Biochemist: The target is major sperm protein 3 from Globodera rostochiensis.

Target sequence: AQLPPEDIATMPAQKVVFNAPFDNKATYYVRIINPGTKRIGFAFKTTKPKRINMNPPNGVLGPKESVNVAISCDAFDPSSEDSKGDRVTVEWCNTPDPAAAAFKLEWFQGDGMVRRKNLPIEYNV

Starting binder: SKEEEIIDEYFEKMTDEEFKELIKLFVNQLIQQYGEKYREMIKNGKIDELVRIIIKKFIKNQGISPKVFKKREKKVFEFLKEYLKEVLLNQ

The predicted pose of the binder on its target:
């Protein structure tokens, strides 16, 4: 079995916040920090893929590297849908090739060790 | 916690220019949502109050310990004052 990846950090650490009014697209950044000794691949998921976007949605981070990921929320009517429990999730794993330059989805589709961190989305009114 | 330590170490190793770019990204999102309110505060002579509010939000959002932030506090305060005037009053 492969070793699990080391810790990462996110900034913000606890949640992603979008502020009212929600009548225009809003974008906030999450910074992903790889403080470890190994190259990782990372990928974002969300509970609301039709309205919440991550750019870039995935990538590779070498040791001690960081990257900003734009998390955007399209305009929506909070009274017309259930947004409770909305979140983005970052997943990460060691790259099989420590010199990998490009993300490969296959890293996340097998039996390899993948770690996850959820960032709840708070809609501040 | 381990994540808090990672974040503190990350900020301690940042150059001043890297730190300025990070705080600009954060502040620009606040301006996108609250720019008119912020402009009003500046015009009413409340720029120092505004900067302190933004710093509190930044520290909480990024998870920086106050001790680590204190190393750059004066530089950040002065940078934010100039940046907010540039972005909100030169439009």
């Amino acid at each position: 079995a492969q070793l699990p990846p080391e810790d990462i950090a996110t900034m913000p650490a606890q949640k992603v916040v979008f502020n009212a009014p929600f009548d225009n697209k809003a974008t906030y950044y999450v910074r992903i920090i790889n403080p470890g000794t190994k190259r990782i691949g990372f990928a974002f998921k969300t509970t609301k893929p039709k309205r919440i976007n991550m750019n870039p949605p995935n990538g590779v981070l070498g040791p001690k590297e960081s990257v900003n990921v734009a998390i955007s929320c399209d305009a929506f009517d909070p009274s017309s849908e259930d947004s409770k429990g909305d979140r983005v999730t970052v997943e990460w794993c060691n790259t099989p090739d420590p010199a990998a330059a490009a993300f490969k989805l296959e890293w996340f589709q097998g039996d390899g060790m993948v770690r996850r961190k959820n960032l709840p989305i708070e809609y501040n009114v | 916690s381990k994540e808090e330590e990672i974040i503190d170490e990350y900020f301690e190793k940042m150059t001043d220019e890297e730190f300025k770019e990070l705080i600009k990204l954060f502040v620009n999102q606040l301006i996108q949502q609250y720019g008119e309110k912020y402009r009003e505060m500046i015009k009413n002579g409340k720029i120092d109050e505004l900067v302190r509010i933004i710093i509190k939000k930044f520290i909480k959002n990024q998870g920086i310990s106050p001790k680590v932030f204190k190393k750059r506090e004066k530089k950040v305060f002065e940078f934010l004052k100039e940046y907010l005037k540039e972005v909100l009053l030169n439009q």

Structural biologist: All structures and binding outcomes here are computed predictions, not measurements.

Biochemist: The first round changes binder tyrosine 10 to phenylalanine, glutamine 29 to tyrosine and glutamine 32 to glutamate. Does recognition improve?

Structural biologist: No, predicted recognition is about the same, so the starting design remains our reference, the best so far. In helix 1, Phe10 loses tyrosine's hydrogen bonds to target Arg31 and Ser66. In helix 2, Tyr29 trades a hydrogen bond to the target's Thr27 backbone for packing against target Tyr29, while position 32 stays peripheral. Losses and gains may cancel.

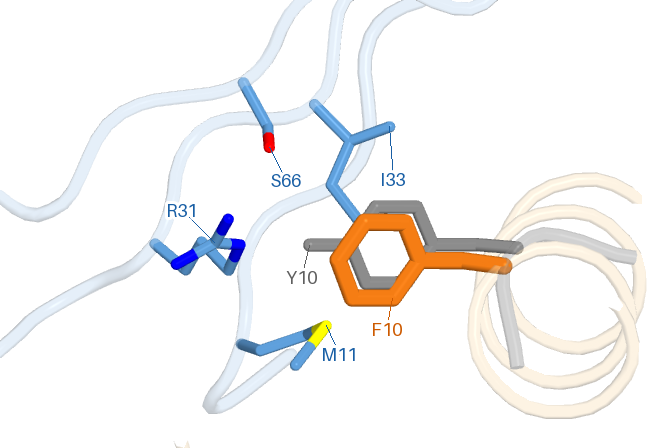
Tyrosine 10 to phenylalanine, with the old side chain gray, the new one orange, and target Met11, Arg31, Ile33 and Ser66 blue. The close-ups each come from a single predicted structure, whose polar contacts are dashed; only those that persist from model to model count as bonds in the text.

Biochemist: How does changing tyrosine 10 to methionine, lysine 57 to arginine and lysine 75 to serine compare with the reference?

Structural biologist: It falls short in predicted affinity, and the binder cannot be placed reliably. Of these positions, only 10 has steady target contacts beforehand, making it the likeliest cause, though it isn't isolated.

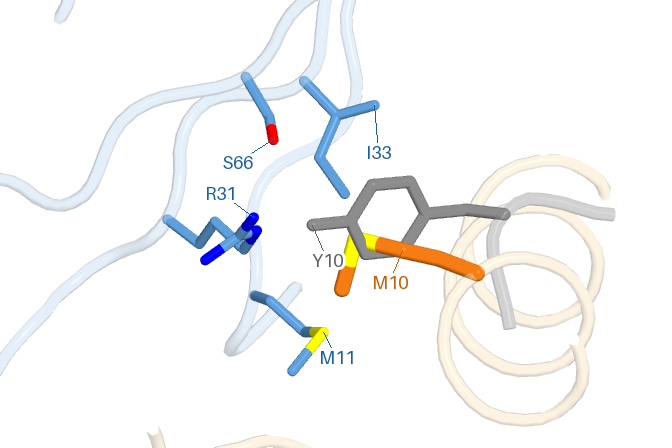
Tyrosine 10 to methionine, beside target Met11, Arg31, Ile33 and Ser66.

Biochemist: Should glutamate 3 to tryptophan count as a gain-of-binding edit?

Structural biologist: No, it is predicted to lose binding. Binder Glu3, in helix 1, forms a salt bridge with target Lys117, hydrogen-bonds to the Thr10 backbone and touches Ala9. The variant has no trustworthy placement, but losing that charge pair plausibly hurts.

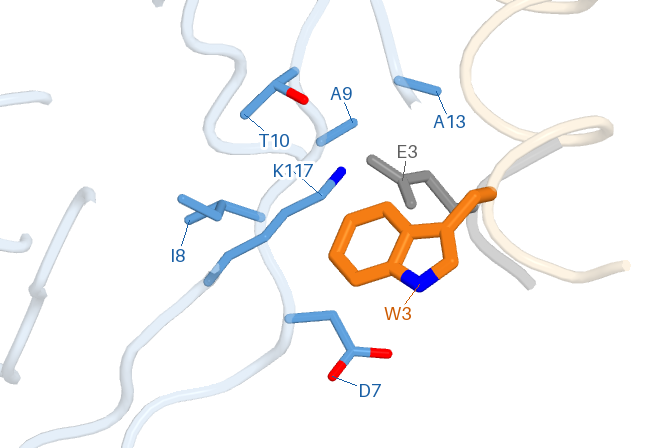
Glutamate 3 to tryptophan, near target Ala9, Thr10 and Lys117.

Biochemist: Would leucine 22 to phenylalanine be worth keeping?

Structural biologist: Yes, modelled binding improves, and this becomes the reference. From helix 2, leucine rests against target Arg31, and phenylalanine reaches Met11 as well. The larger ring probably buries more nonpolar surface.

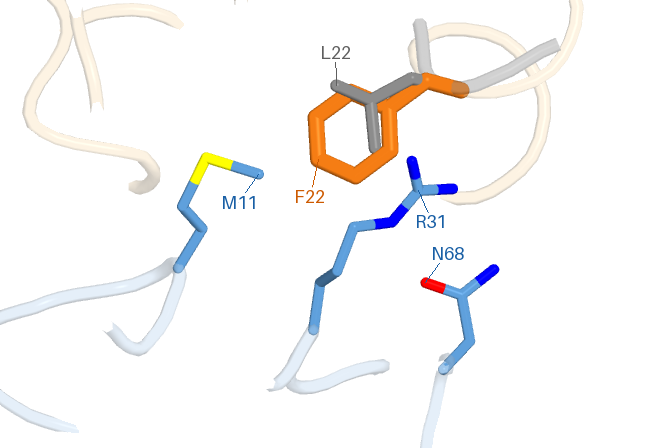
Leucine 22 to phenylalanine, with target Met11, Arg31 and Asn68.

Biochemist: Does tyrosine 10 to phenylalanine alone make a stronger binder?

Structural biologist: No, it is predicted to be weaker. The ring still lies against target Met11, Arg31 and Ile33, but without the hydroxyl, the hydrogen bonds to Arg31 and Ser66 disappear. This patch seems to want a polar partner.

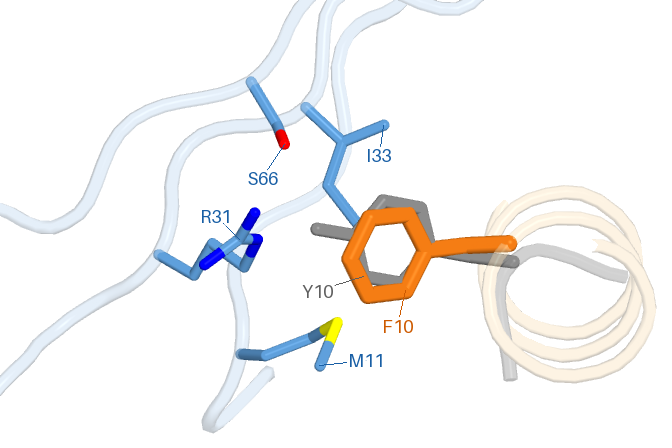
Tyrosine 10 to phenylalanine, beside target Met11, Arg31, Ile33 and Ser66.

Biochemist: Do tyrosine 10 to aspartate, valine 51 to isoleucine and glutamine 62 to methionine together improve recognition?

Structural biologist: Yes, predicted recognition improves greatly, and all three enter the reference. Binder Asp10 forms a salt bridge with target Arg31 and retains a hydrogen bond to Ser66. In helix 3, Met62 extends that position's packing from target Met11 to Pro12, while binder Ile51 makes no steady contact. Charge pairing and nonpolar packing may both help, but this round cannot separate them.

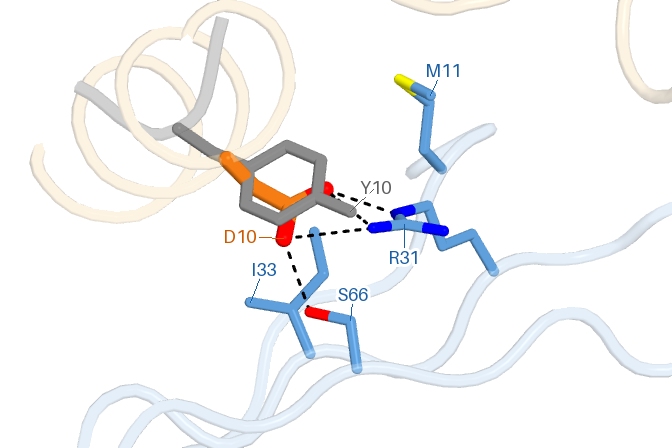
Tyrosine 10 to aspartate, with target Met11, Arg31, Ile33 and Ser66.

Biochemist: How does isoleucine 47 to alanine compare in affinity?

Structural biologist: Its predicted affinity closely matches the reference, which stays. Neither side chain at this helix 3 position consistently touches the target.

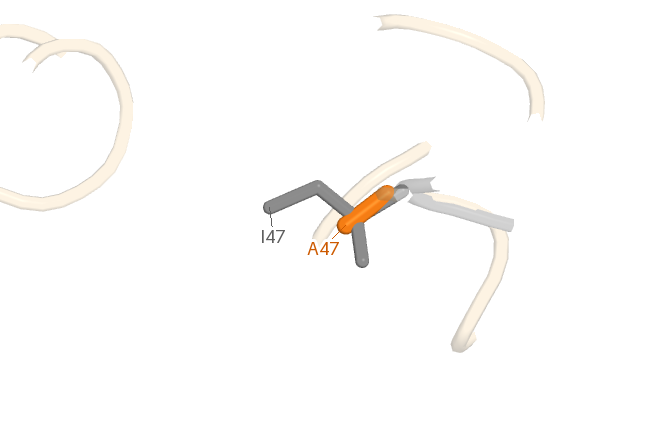
Isoleucine 47 to alanine, with no target residue close enough to draw.

Biochemist: Does glutamate 21 to aspartate gain binding?

Structural biologist: No, the prediction is neutral, so it isn't kept. Either acid at this helix 2 position only grazes target Tyr29, so shortening it presumably matters little.

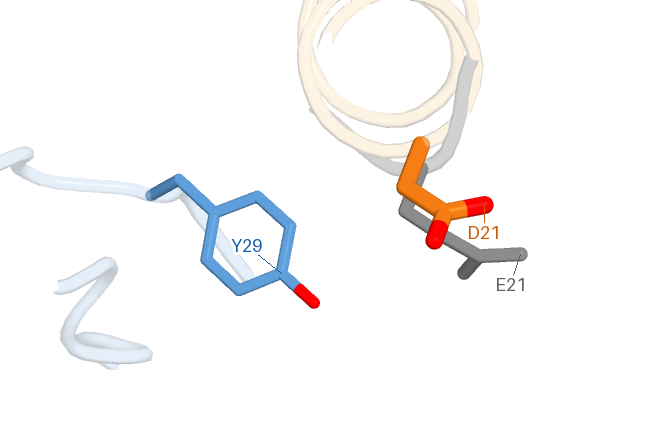
Glutamate 21 to aspartate, near target Tyr29.

Biochemist: Would glutamine 29 to tryptophan be worth adopting?

Structural biologist: Yes, computed binding improves, giving a new reference. At this stage, binder Gln29 touches target Phe18 and hydrogen-bonds to the Asn19 backbone. Tryptophan instead bonds to the target's Val17 backbone and packs against Val17 and Tyr28. A broad ring carrying a hydrogen-bond donor seems to suit these strands.

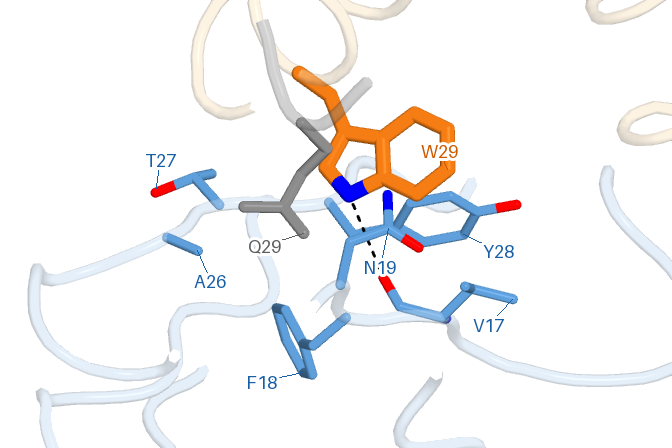
Glutamine 29 to tryptophan, among target Val17, Phe18, Asn19 and Tyr28.

Biochemist: Is the binder stronger with aspartate 10 to phenylalanine, phenylalanine 22 to asparagine and arginine 72 to proline?

Structural biologist: No, it is predicted to be far weaker. Binder Phe10 loses the salt bridge to target Arg31 and the bond to Ser66. Binder Asn22 only brushes target Met11, Arg31 and Asn68, where the ring sits in the reference. Position 72 has no steady target contact, though proline could disturb helix 4. Any of these might contribute.

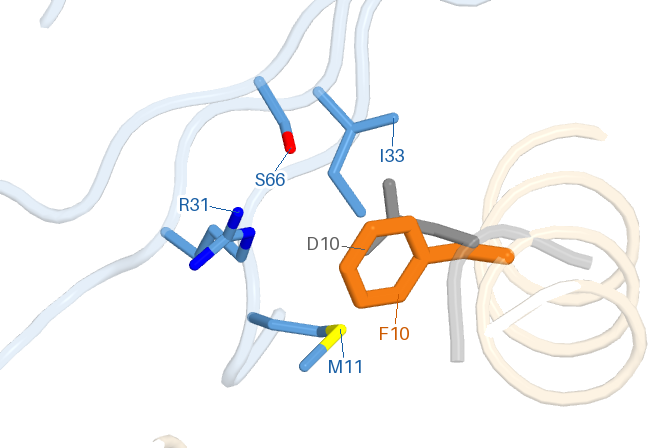
Aspartate 10 to phenylalanine, beside target Met11, Arg31, Ile33 and Ser66.

Biochemist: Does aspartate 10 to tryptophan improve recognition?

Structural biologist: No, modelled recognition worsens sharply. Tryptophan covers target Met11, Arg31 and Ile33 and even hydrogen-bonds to Ser66, but the salt bridge is gone, as are some contacts from nearby binder residues. Bulk apparently cannot replace the charge.

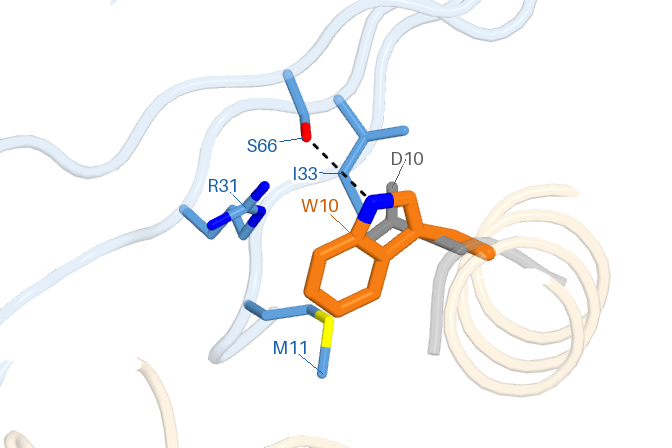
Aspartate 10 to tryptophan, with target Met11, Arg31, Ile33 and Ser66.

Biochemist: Where does phenylalanine 22 to aspartate stand against the reference?

Structural biologist: Far below it in predicted affinity, with no dependable bound arrangement. Removing the ring from target Met11, Arg31 and Asn68 probably sacrifices important packing. A nearby arginine doesn't automatically make a site suitable for an acid.

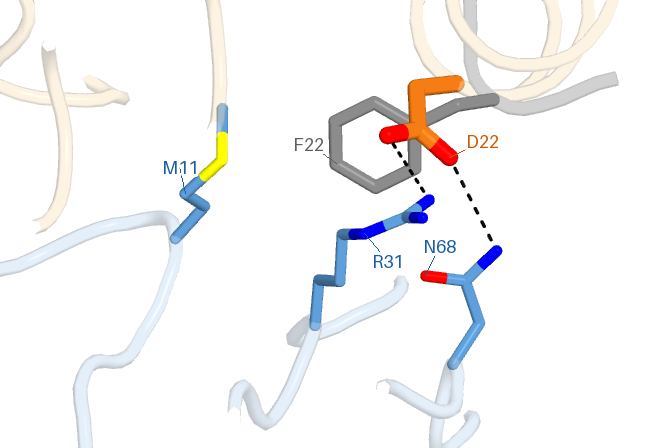
Phenylalanine 22 to aspartate, near target Met11, Arg31 and Asn68.

Biochemist: Is glutamine 32 to tyrosine a gain-of-binding edit?

Structural biologist: No, it is expected to lose binding. Glutamine hydrogen-bonds to the target backbone at Lys25, whereas tyrosine bonds at Pro21 and Asn24. Elsewhere, binder Lys2 loses its salt bridge to target Asp7, and binder Asn61 its bond to target Tyr28. Those losses may outweigh the new contacts.

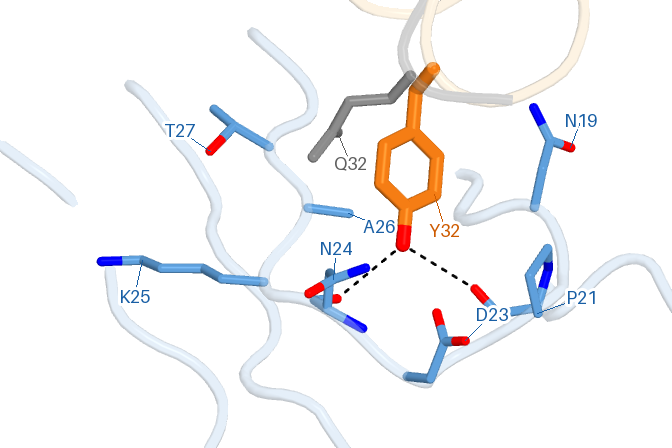
Glutamine 32 to tyrosine, with target Pro21, Asn24, Lys25 and Ala26.

Biochemist: Would aspartate 10 to tryptophan, leucine 25 to isoleucine and glutamine 32 to phenylalanine be worth keeping together?

Structural biologist: No, predicted binding declines steeply, and the binder's placement is uncertain. The new side chains cannot supply the salt bridge to target Arg31 or the hydrogen bond to Lys25. Binder Trp10 is already costly alone, but the other edits' shares are unknown.

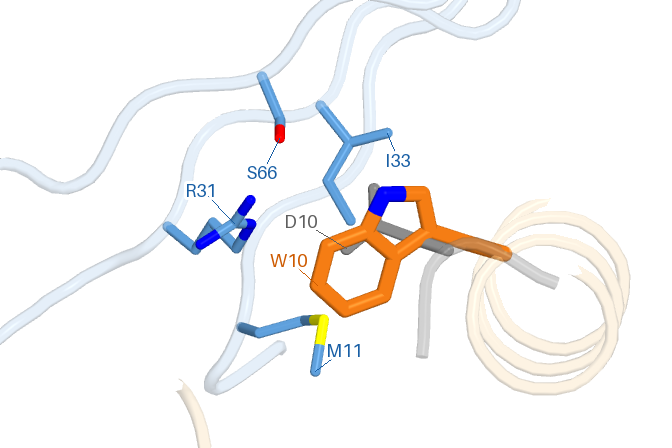
Aspartate 10 to tryptophan, beside target Met11, Arg31, Ile33 and Ser66.

Biochemist: Does asparagine 61 to isoleucine give a stronger binder?

Structural biologist: No, it is predicted to bind about as well, and the reference stands. This helix 3 position exchanges a hydrogen bond to target Tyr28 for nonpolar contact with Pro12, seemingly an even trade.

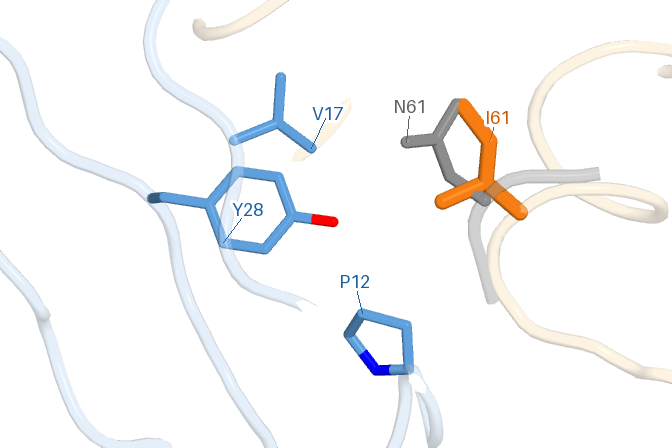
Asparagine 61 to isoleucine, near target Pro12, Val17 and Tyr28.

Biochemist: Does aspartate 10 to phenylalanine by itself improve recognition?

Structural biologist: No, computed recognition is much worse. The ring contacts target Met11, Arg31, Ile33 and Ser66 but supplies neither the salt bridge nor the hydrogen bond. This strengthens the inference that the carboxylate matters.

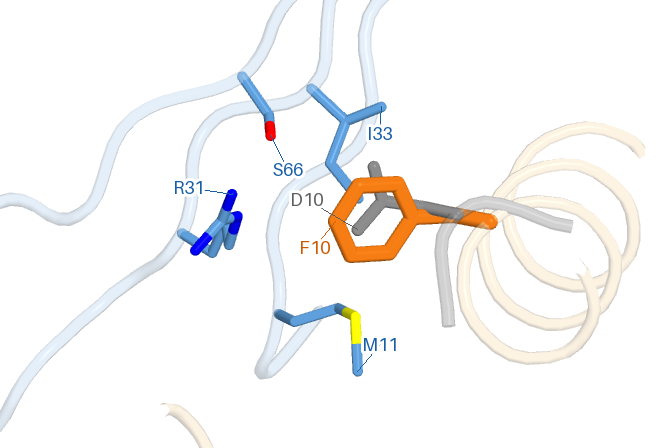
Aspartate 10 to phenylalanine, with target Met11, Arg31, Ile33 and Ser66.

Biochemist: How does leucine 25 to isoleucine alone compare with the reference?

Structural biologist: It falls far short in predicted affinity. Both side chains reach from helix 2 to target Tyr29, so that contact doesn't explain the drop. Binder Lys13, Gln32 and Gln33 lose hydrogen bonds to target Lys64, Lys25 and Asn19, respectively, although other bonds appear. Isoleucine's branching near the backbone may shift how the helix sits.

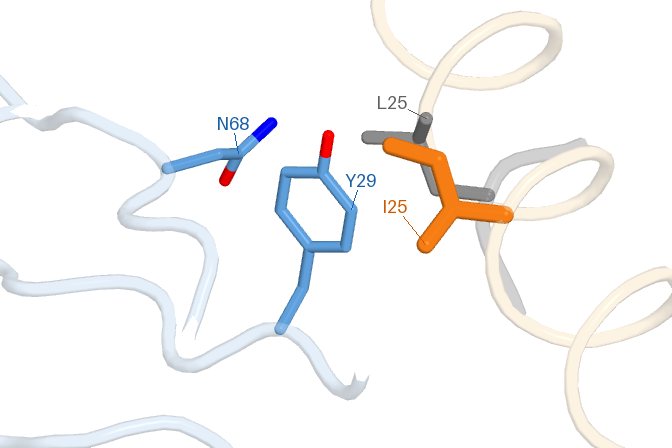
Leucine 25 to isoleucine, beside target Tyr29 and Asn68.

Biochemist: Should leucine 25 to tryptophan count as a gain in binding?

Structural biologist: No, the modelled effect is neutral, so leucine stays. Tryptophan keeps the contact with target Tyr29, adds Tyr28 and hydrogen-bonds to the Thr27 backbone. However, binder Phe22 loses contact with target Arg31, and binder Gln32 with target Lys25 and Ala26, perhaps offsetting the gains.

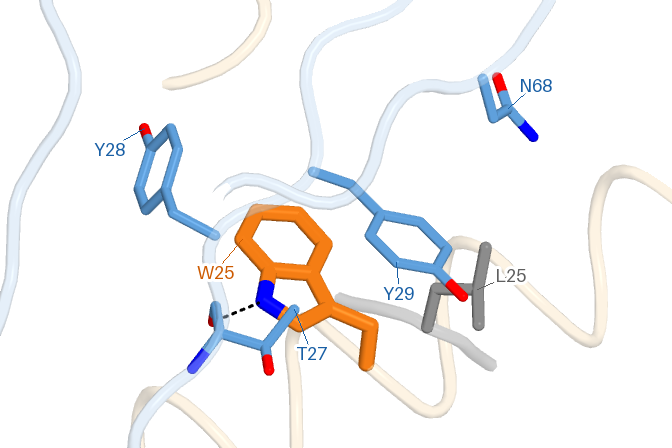
Leucine 25 to tryptophan, with target Thr27, Tyr28, Tyr29 and Asn68.

Biochemist: Would phenylalanine 19 to alanine be worth keeping?

Structural biologist: Yes, predicted binding improves, and the edit joins the reference. Neither side chain at this helix 2 position steadily touches the target, so the contacts don't explain the gain.

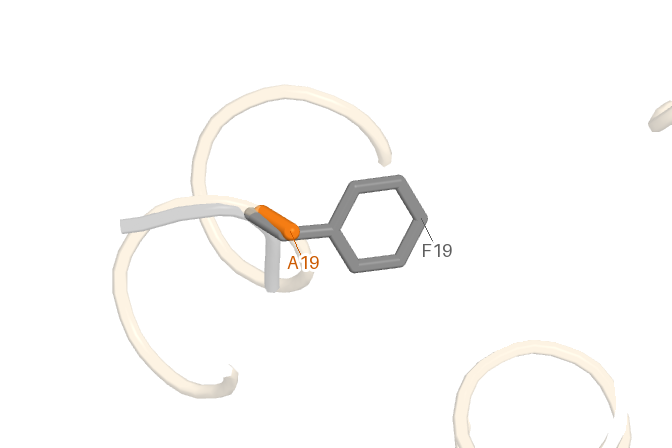
Phenylalanine 19 to alanine, with no target residue close enough to draw.

Biochemist: Which design is best overall?

Structural biologist: That latest reference, which is predicted to bind far better than the start. It carries tyrosine 10 to aspartate, phenylalanine 19 to alanine, leucine 22 to phenylalanine, glutamine 29 to tryptophan, valine 51 to isoleucine and glutamine 62 to methionine.

Final binder: SKEEEIIDEDFEKMTDEEAKEFIKLFVNWLIQQYGEKYREMIKNGKIDELIRIIIKKFIKNMGISPKVFKKREKKVFEFLKEYLKEVLLNQ

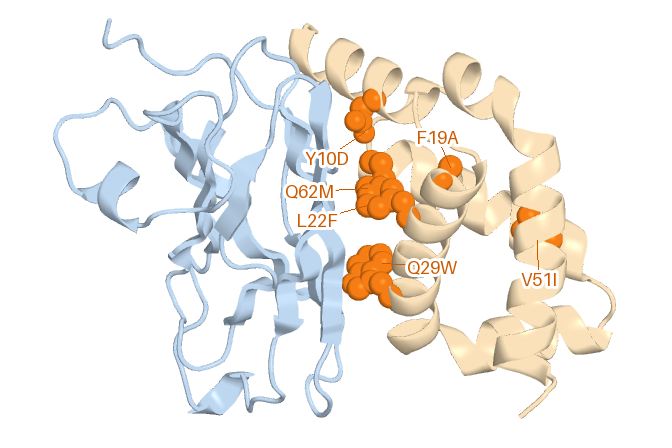
The final complex, with the target pale blue, the binder pale orange and side chains that differ from the start as orange spheres.

Biochemist: What does this target want from a binder?

Structural biologist: The predictions favor acids on binder helix 1: Glu3 pairing with target Lys117, and especially Asp10 engaging target Arg31 and Ser66. On helix 2 they favor nonpolar packing, with binder Phe22 against target Met11 and Arg31, binder Leu25 against target Tyr29, and binder Trp29 against target Val17 and Tyr28. Binder Gln32 adds a hydrogen bond to the target backbone. Binder Met62 covers target Met11 and Pro12, though its separate contribution is untested.

They disfavor aromatic rings at binder position 10, tryptophan at 3, aspartate at 22, isoleucine at 25 and tyrosine at 32. Larger side chains appear to pay off at 22 and 29, where they add packing without sacrificing a charge pair.